Single swaps in an antibody Fv against a NifU N-terminal domain protein

The target was the bacterial NIF system FeS cluster assembly NifU N-terminal domain-containing protein: MIIDHLEDNQVFESTKLVDHFLNPRNVGIIEGTSYQAIVGDPKCGDYIELYIKIDDEKLTDIKYLVYGCMGAIATSSALTEIAKNKTITEALKITDNDVISFLGGIPEHKKHCSLLGVLALQLALKKYIEVKSNEEGV

The starting Fv, with its heavy (HC) and light (LC) chains each numbered sequentially: VH: QITLKESGPTLVKPTQTLTLTCTVSGFSLRTYAVHWIRQPPGKALEWLGVIFWNGKTHYNAAFMSRLTITKDNSKNQVVLTMNNMDPVDTATYYCARPIINTKDFAYWGQGTLVTVSS VL: DIQMTQSPSSLSASVGDRVTITCKASQDIDDELAWYQQKPGKAPKLLIYDADILHTGVPDRFSGSGYGTDFTFTISSLQPEDIATYFCQQYRIGDLTFGQGTKLEIK

This is the structural model for those sequences.
Amino acid sequence: MIIDHLEDNQVFESTKLVDHFLNPRNVGIIEGTSYQAIVGDPKCGDYIELYIKIDDEKLTDIKYLVYGCMGAIATSSALTEIAKNKTITEALKITDNDVISFLGGIPEHKKHCSLLGVLALQLALKKYIEVKSNEEGV
Amino acid sequence: QITLKESGPTLVKPTQTLTLTCTVSGFSLRTYAVHWIRQPPGKALEWLGVIFWNGKTHYNAAFMSRLTITKDNSKNQVVLTMNNMDPVDTATYYCARPIINTKDFAYWGQGTLVTVSS
Amino acid sequence: DIQMTQSPSSLSASVGDRVTITCKASQDIDDELAWYQQKPGKAPKLLIYDADILHTGVPDRFSGSGYGTDFTFTISSLQPEDIATYFCQQYRIGDLTFGQGTKLEIK
């Protein structure tokens, strides 16, 4: 078998990737005033609910629940660590590559499920911006 | 320590409704999904369904007309209800949880054998 | 639904042998496949997830490989305590499905 000829199954050892999978940070929901985004559908595959709390234009809290593969969990955990306490402007600039770099890389065959967290964060931030725009316009 | 334990009747007559309770410890139903899986004697495991942290459910299409999963977060209980039982439904019933909210089951209850017989 | 077909259905081997079990998915499931060990009267035990990652505490004589539709589970040096039924599970799409199992016995 091809893996028997390669050491790659042994090299899936990014300590940050494994750590963020097995010990995910910021898991949960935010009760009370928060902005939520849902990406995916549990009937069709991976699924994330992401929650942000914003005070003085900073993300003071960020939490999520994800149903998915190892990559989806590890990247969602890493994303929330990167985004916490950032300004709205800084958080909007976070990319999939920023998350992957934070984790020390992701093996190519594990990258297929890493997109949910960043998309969810962008959607939640857009909801905040829309609400604030409406409050100022009305 | 994470544990799951199934409880309920071990003998059910055809056409009756089965109700099983999974009591969990060491984790919160507010953050983890719990699954029900059964195994007929000598046969493959069959996934029945899942209840998510927010109370949403997803049922195996083969069972969805007869199957309801509910939970009580404060009692740490997940309840399986299956209507119109038939002898082919004789199986060991498990509740299980993945490592985290993945779909690969690291934590299983001990299982409970339910026999459907006249 | 995605069907999972295992080969062989049963297998007899000696201590120290290399044992290989295959699992074939009816559709592409990427690497979203787990392997379980089940001993009589016990709940299944997770050995491998995402096709090739060992679960915590599982001995390194167990390994898995594959991507797409064809997957392989290997015990590099069979031990007496490895007598069990082994089965795969896909979790890529929809209703989760399991292979029918491979019963492993020691000669």
């Amino acid at each position: 078998m091809i893996i028997d000829h390669l050491e790659d199954n042994q090299v899936f050892e990014s300590t940050k990737l494994v750590d963020h999978f097995l010990n995910p940070r910021n898991v949960g929901i935010i009760e009370g005033t928060s902005y939520q985004a849902i990406v995916g559908d549990p009937k069709c595959g991976d699924y994330i609910e992401l929650y942000i709390k914003i005070d003085d234009e900073k993300l003071t809290d960020i939490k999520y629940l994800v149903y998915g593969c190892m990559g989806a969990i590890a990247t969602s955990s890493a994303l929330t660590e990167i985004a916490k306490n950032k300004t709205i402007t800084e958080a909007l600039k976070i990319t999939d590559n920023d998350v992957i770099s934070f984790l020390g890389g992701i093996p190519e065959h594990k990258k297929h499920c890493s997109l949910l967290g960043v998309l969810a964060l962008q959607l939640a931030l857009k909801k905040y911006i829309e609400v604030k725009s409406n409050e100022e316009g009305v | 320590q994470i544990t799951l334990k199934e409880s309920g009747p071990t003998l059910v007559k055809p056409t009756q409704t089965l109700t099983l309770t999974c009591t969990v410890s060491g984790f919160s139903l507010r953050t983890y999904a719990v699954h029900w899986i059964r195994q007929p004697p000598g046969k493959a495991l069959e996934w029945l369904g899942v209840i998510f942290w927010n109370g949403k459910t997803h049922y195996n299409a083969a069972f969805m007309s007869r199957l309801t999963i509910t939970k009580d977060n404060s009692k740490n209980q997940v309840v399986l209800t299956m209507n119109n039982m038939d002898p082919v439904d004789t199986a060991t019933y498990y509740c299980a949880r993945p490592i985290i909210n993945t779909k690969d089951f690291a934590y299983w209850g001990q299982g409970t054998l339910v026999t459907v017989s006249s | 639904d995605i069907q999972m077909t295992q080969s062989p259905s049963s297998l007899s081997a000696s201590v120290g042998d290399r044992v290989t079990i295959t699992c074939k998915a009816s559709q592409d499931i990427d690497d979203e496949l787990a392997w379980y060990q089940q001993k009589p009267g016990k709940a299944p035990k997770l050995l491998i997830y995402d096709a090739d990652i060992l679960h915590t505490g599982v001995p390194d004589r167990f390994s898995g490989s594959g991507y797409g539709t064809d997957f392989t589970f290997t015990i590099s040096s069979l031990q007496p305590e490895d007598i069990a039924t082994y089965f795969c599970q896909q979790y890529r799409i929809g209703d989760l499905t399991f292979g029918q199992g491979t019963k492993l016995e020691i000669k």

Every structure and binding outcome here came from prediction, not measurement.

Step 1. The first swap was HC Lys103 to Ala. The lysine formed a salt bridge with target Asp46, hydrogen-bonded to the target Gly45 backbone and lay against target Tyr67. The variant was predicted to be far less able to bind than the starting template. No reliable pose emerged, but alanine presumably lacked both the charge and the reach for this site.

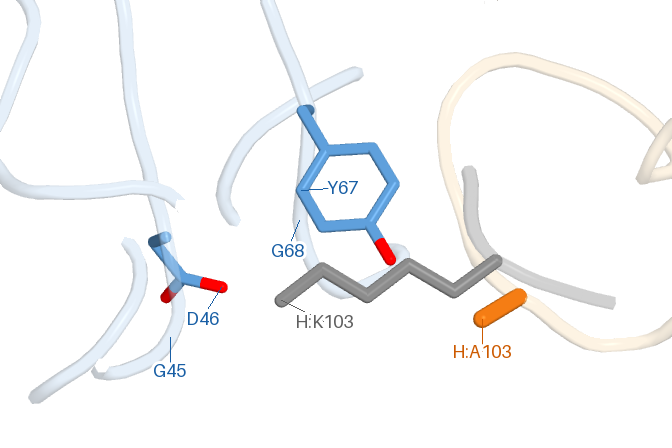
HC Lys103 to Ala near target Gly45, Asp46 and Tyr67, with the old side chain gray, the new one orange and target residues blue. Each close-up shows one of several predicted models, with close polar atoms joined by dashes; the discussion ignores those that don't recur across predictions.

Step 2. HC Asn101 to Thr changed a CDR-H3 residue whose backbone hydrogen-bonded to that of target Gly68. With threonine in place, the modelled binder fell far short of the template. It could not be placed with any certainty. Branching close to the main chain may have disturbed the loop's shape.

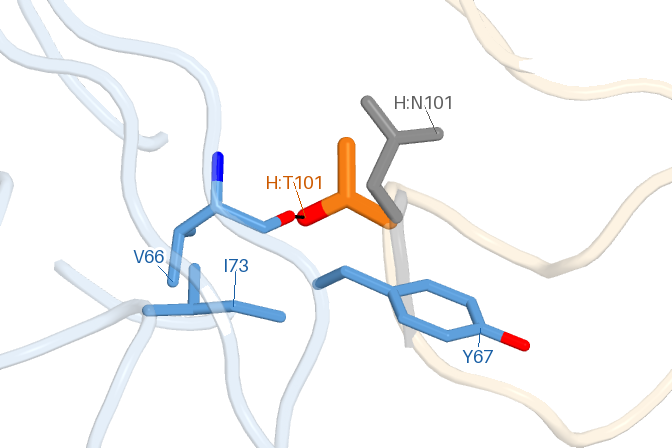
HC Asn101 to Thr, with target Val66, Tyr67 and Ile73.

Step 3. HC Thr102 to Ser removed a methyl group from a residue resting on target Phe21. The predicted hold tightened, and this variant became the template. Serine still touched Phe21, while HC Lys56 gained a hydrogen bond to target Tyr47 and LC Asp50 met target Met70. Other contacts dropped out, including HC Lys103's bond to target Gly45. The smaller residue may have let the interface settle differently.

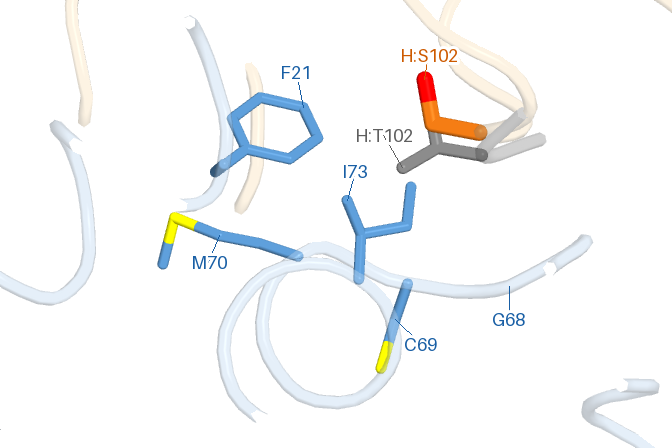
HC Thr102 to Ser, with target Phe21, Met70 and Ile73.

Step 4. HC Asn54 to Ile replaced a CDR-H2 amide that hydrogen-bonded to target Tyr47 and Glu49. Computed affinity dropped far below the template's. Isoleucine merely leaned on Glu49, and HC Lys56 also lost its bond to Tyr47. The likely cost was giving up polar bonds without engaging that tyrosine in another way.

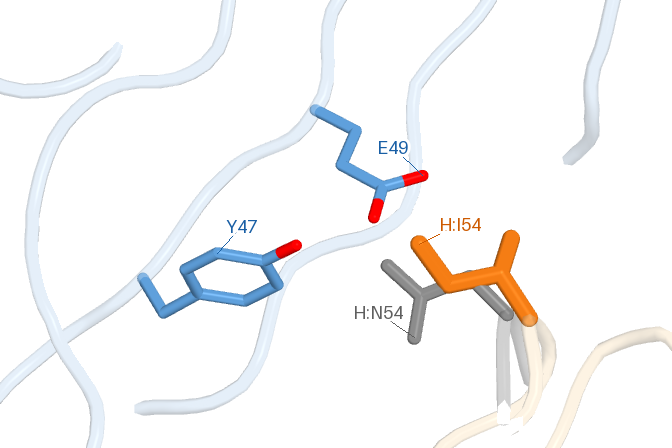
HC Asn54 to Ile, with target Tyr47 and Glu49.

Step 5. LC Gly94 to Trp put a large ring in CDR-L3, where glycine had only grazed target Pro42. The binder was predicted to hold much less firmly than the template. Yet tryptophan hydrogen-bonded to the target backbone at Pro42 and Lys43 and pressed against target Lys43 and Tyr67. HC His35 lost its contact with Tyr67, but the contacts did not clearly explain so large a drop.

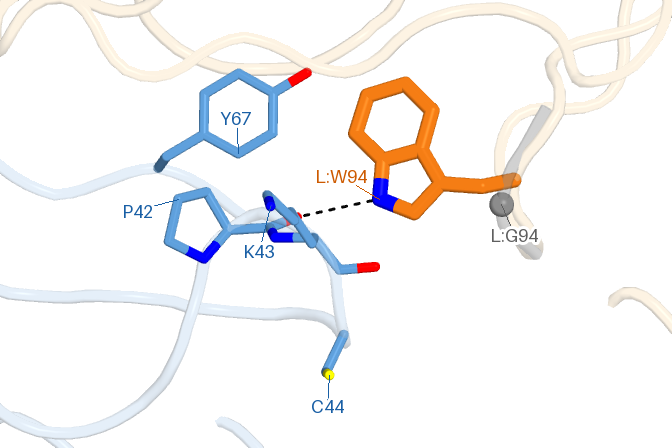
LC Gly94 to Trp near target Pro42, Lys43 and Tyr67, with the old binder laid onto the new pose.

Step 6. HC His58 to Glu altered a residue lying against target Lys43. Grafting it onto the template greatly loosened the predicted grip. An acid beside a lysine looks attractive, but no dependable pose emerged to show such a pairing. The ring's packing may have mattered more than charge.

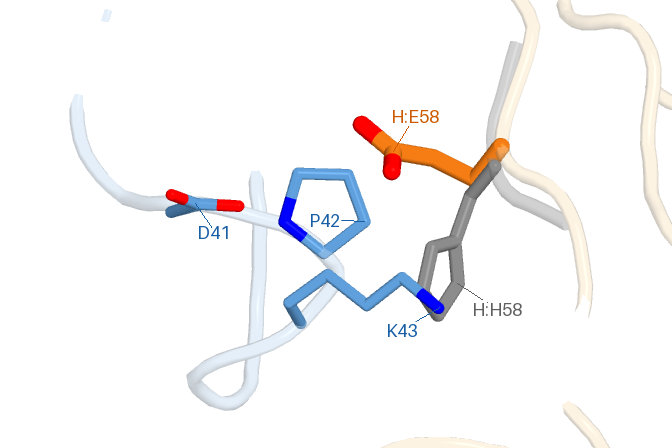
HC His58 to Glu, with target Asp41, Pro42 and Lys43.

Step 7. HC Ile99 to Trp enlarged a side chain that touched target Phe21. The variant was expected to bind less well than the template. Tryptophan contacted target Leu22 instead, suggesting that the bulky ring could not take isoleucine's place against Phe21.

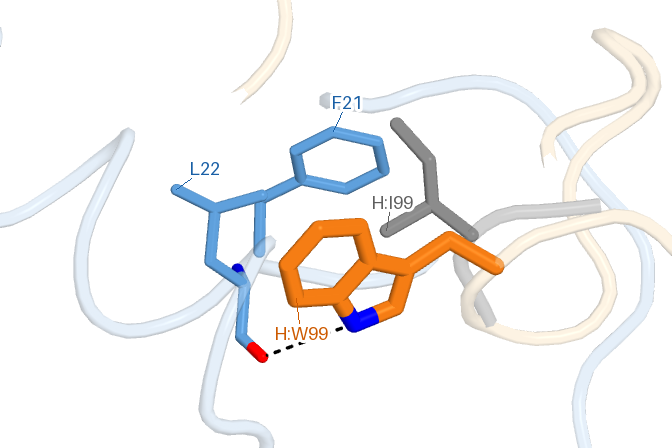
HC Ile99 to Trp, with target Phe21 and Leu22.

Step 8. LC Asp50 to Leu replaced an acid that touched target Met70 and formed a salt bridge with target Lys110. With leucine in place, the modelled binder badly underperformed the template. The Met70 contact survived, but the salt bridge went, and HC Ile99 and Ser102 came off target Phe21. A hydrophobic residue probably suited the charged surroundings of Lys110 poorly.

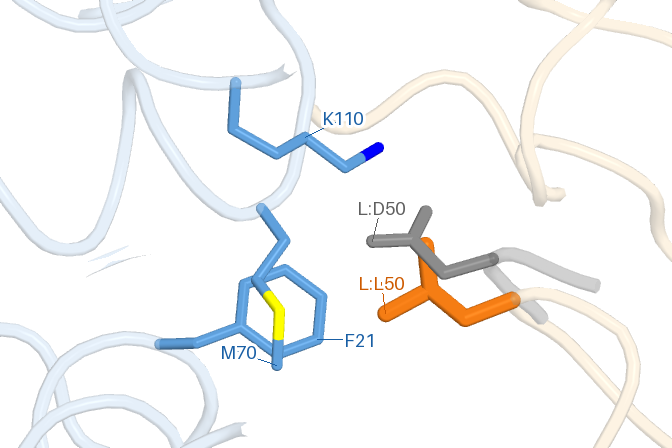
LC Asp50 to Leu, with target Phe21, Met70 and Lys110.

Step 9. LC Tyr49 to Phe took the hydroxyl off a framework residue that sat against target Phe21. The computed hold loosened relative to the template. The ring still met Phe21, so the hydroxyl seemed to contribute something that the contacts did not reveal.

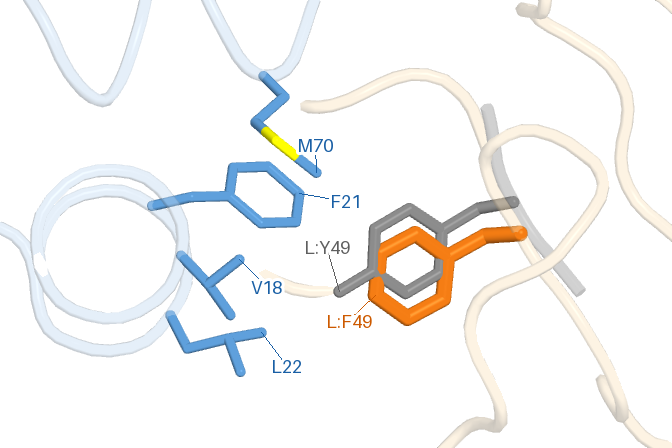
LC Tyr49 to Phe, with target Val18, Phe21, Leu22 and Met70.

Step 10. HC Ile100 to Asn put an amide where isoleucine had nestled against target Pro24 and Ile73. Predicted affinity increased, and the swap joined HC Ser102 in the template. Asparagine gave up Ile73 but kept Pro24 and hydrogen-bonded to the target backbone at Phe21 and Leu22. Those bonds likely explained the gain: even hydrophobic residues offer polar main-chain partners.

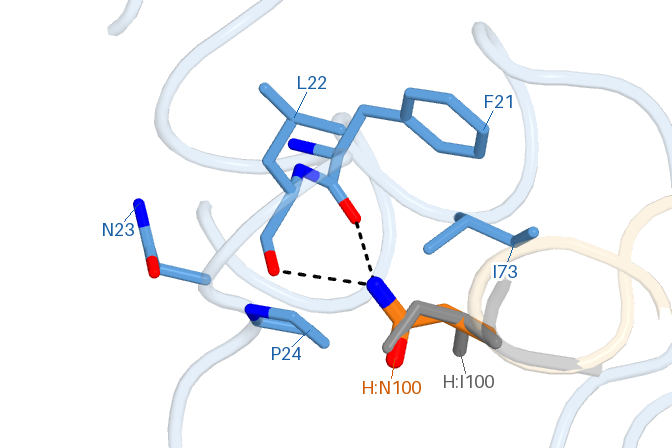
HC Ile100 to Asn, with target Phe21, Leu22, Pro24 and Ile73.

Step 11. HC Asn101 to His returned to the residue paired backbone to backbone with target Gly68. The modelled binder held the target far less firmly than the template did. Histidine kept that bond and added contacts with target Val27 and Val66, so the loss had no obvious cause. Fitting the ring may have strained the loop.

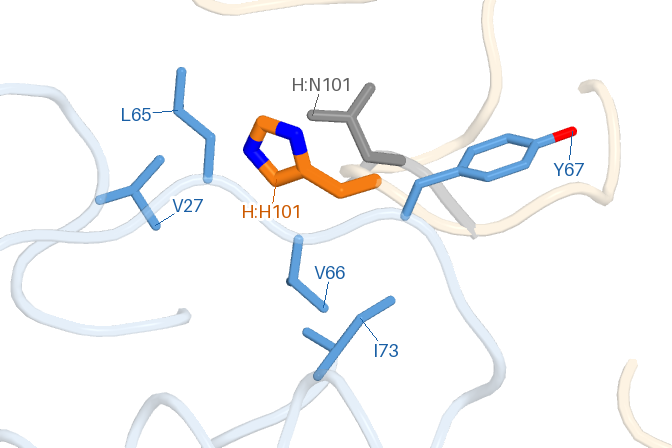
HC Asn101 to His, with target Val27, Val66 and Tyr67.

Step 12. HC Ala33 to Val enlarged a CDR-H1 residue that had no consistent contact with the target. Adding it improved the predicted grip, and it was carried forward in the template. Valine reached target Tyr67, probably filling a small gap beside the ring, and HC Phe52 gained contact with target Tyr47. Meanwhile, LC Asp50 traded its salt bridge with target Lys110 for a hydrogen bond from its own backbone, so that bridge seemed dispensable.

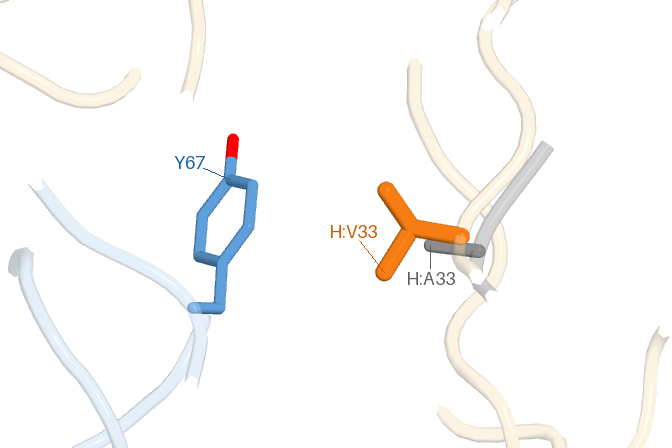
HC Ala33 to Val, with target Tyr67.

Step 13. HC Asn100 to Leu replaced the amide that bonded to the backbone of target Phe21 and Leu22 and touched target Pro24. The variant was predicted to be much less able to bind than the template. Leucine touched the same residues but made no hydrogen bonds. As with isoleucine, hydrophobic contact appeared to be a poor substitute.

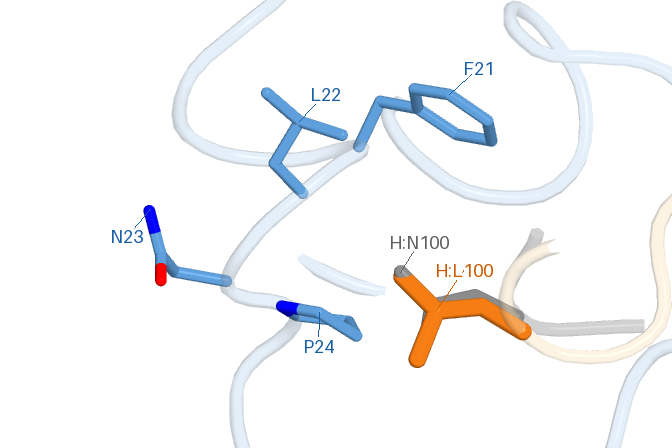
HC Asn100 to Leu, with target Phe21, Leu22 and Pro24.

Step 14. HC Asn54 to Phe put an aromatic ring in place of the hydrogen-bonding partner of target Tyr47 and Glu49. In the prediction, this binder roughly matched the template, which kept its asparagine. Phenylalanine lost those bonds but lay against Tyr47. Elsewhere, HC Asn101 gained a bond to the target Val66 backbone, and HC Lys103 lost its salt bridge with target Asp46. Aromatic packing may have supplied compensation that isoleucine could not.

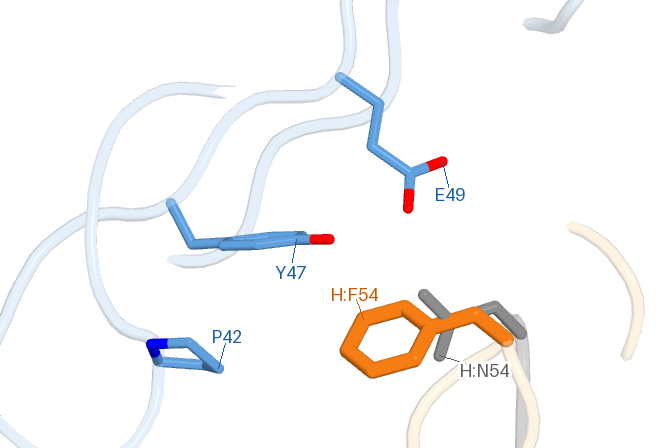
HC Asn54 to Phe, with target Pro42, Tyr47 and Glu49.

Step 15. HC Asn101 to Gln added a methylene to the residue whose backbone bonded to target Gly68. The expected hold became far looser than the template's. Glutamine kept the bond and touched target Val66, but HC Phe52 left target Tyr47, and LC Glu32 came close to the similarly charged target Asp46. Together with threonine and histidine, this suggested that the site needed asparagine's particular size and shape.

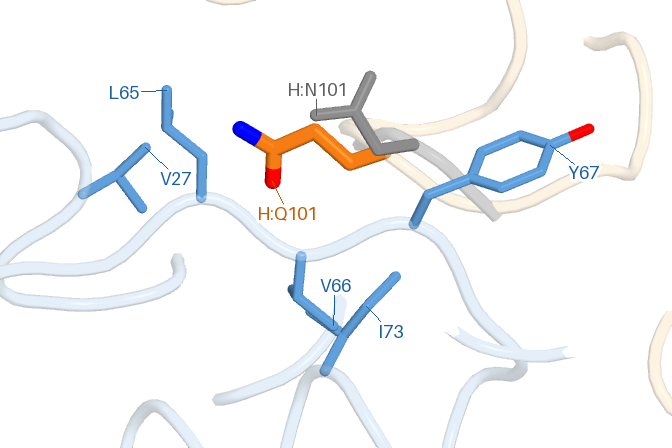
HC Asn101 to Gln, with target Val27, Val66 and Tyr67.

The best design overall was the template from step 12, combining HC Ala33 to Val, HC Ile100 to Asn and HC Thr102 to Ser. It was predicted to bind far better than the start, with a confidently modelled interface.

Its sequence: VH: QITLKESGPTLVKPTQTLTLTCTVSGFSLRTYVVHWIRQPPGKALEWLGVIFWNGKTHYNAAFMSRLTITKDNSKNQVVLTMNNMDPVDTATYYCARPINNSKDFAYWGQGTLVTVSS VL: DIQMTQSPSSLSASVGDRVTITCKASQDIDDELAWYQQKPGKAPKLLIYDADILHTGVPDRFSGSGYGTDFTFTISSLQPEDIATYFCQQYRIGDLTFGQGTKLEIK

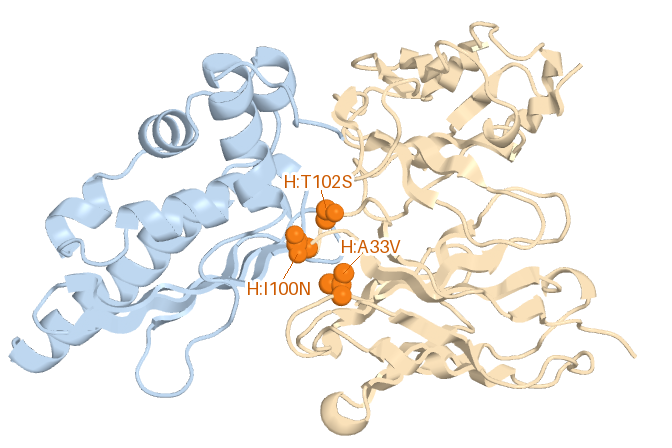
The whole final complex, with the target pale blue, the binder pale orange and the side chains that differ from the start as orange spheres.

For this target, the predictions favor a closely fitted CDR-H3. That means Asn at HC 100 to bond with the target backbone at Phe21 and Leu22, Asn at HC 101 to pair with target Gly68, and Lys at HC 103 to reach target Asp46 and Tyr67. Around target Phe21, they prefer HC Ile99, the small HC Ser102 and LC Tyr49 with its hydroxyl intact.

On the target's strands, they favor surrounding Tyr67 with a compact valine at HC 33 and the rings of HC His35, Phe52 and Trp53, although those rings were never varied. HC 54 appears to need contact with target Tyr47, through either an amide or an aromatic ring, and His at HC 58 suits target Pro42 and Lys43. The acidic LC Asp31, Asp50 and Asp52 face target Lys110, though only Asp50 was tested.

The predictions argue against aliphatic replacements at HC 54, HC 100, HC 103 and LC 50, glutamate at HC 58, tryptophan at HC 99 or LC 94, and even a conservative swap at HC 101. Extra contacts alone were a poor guide, since several larger side chains touched more of the target while predicted binding fell.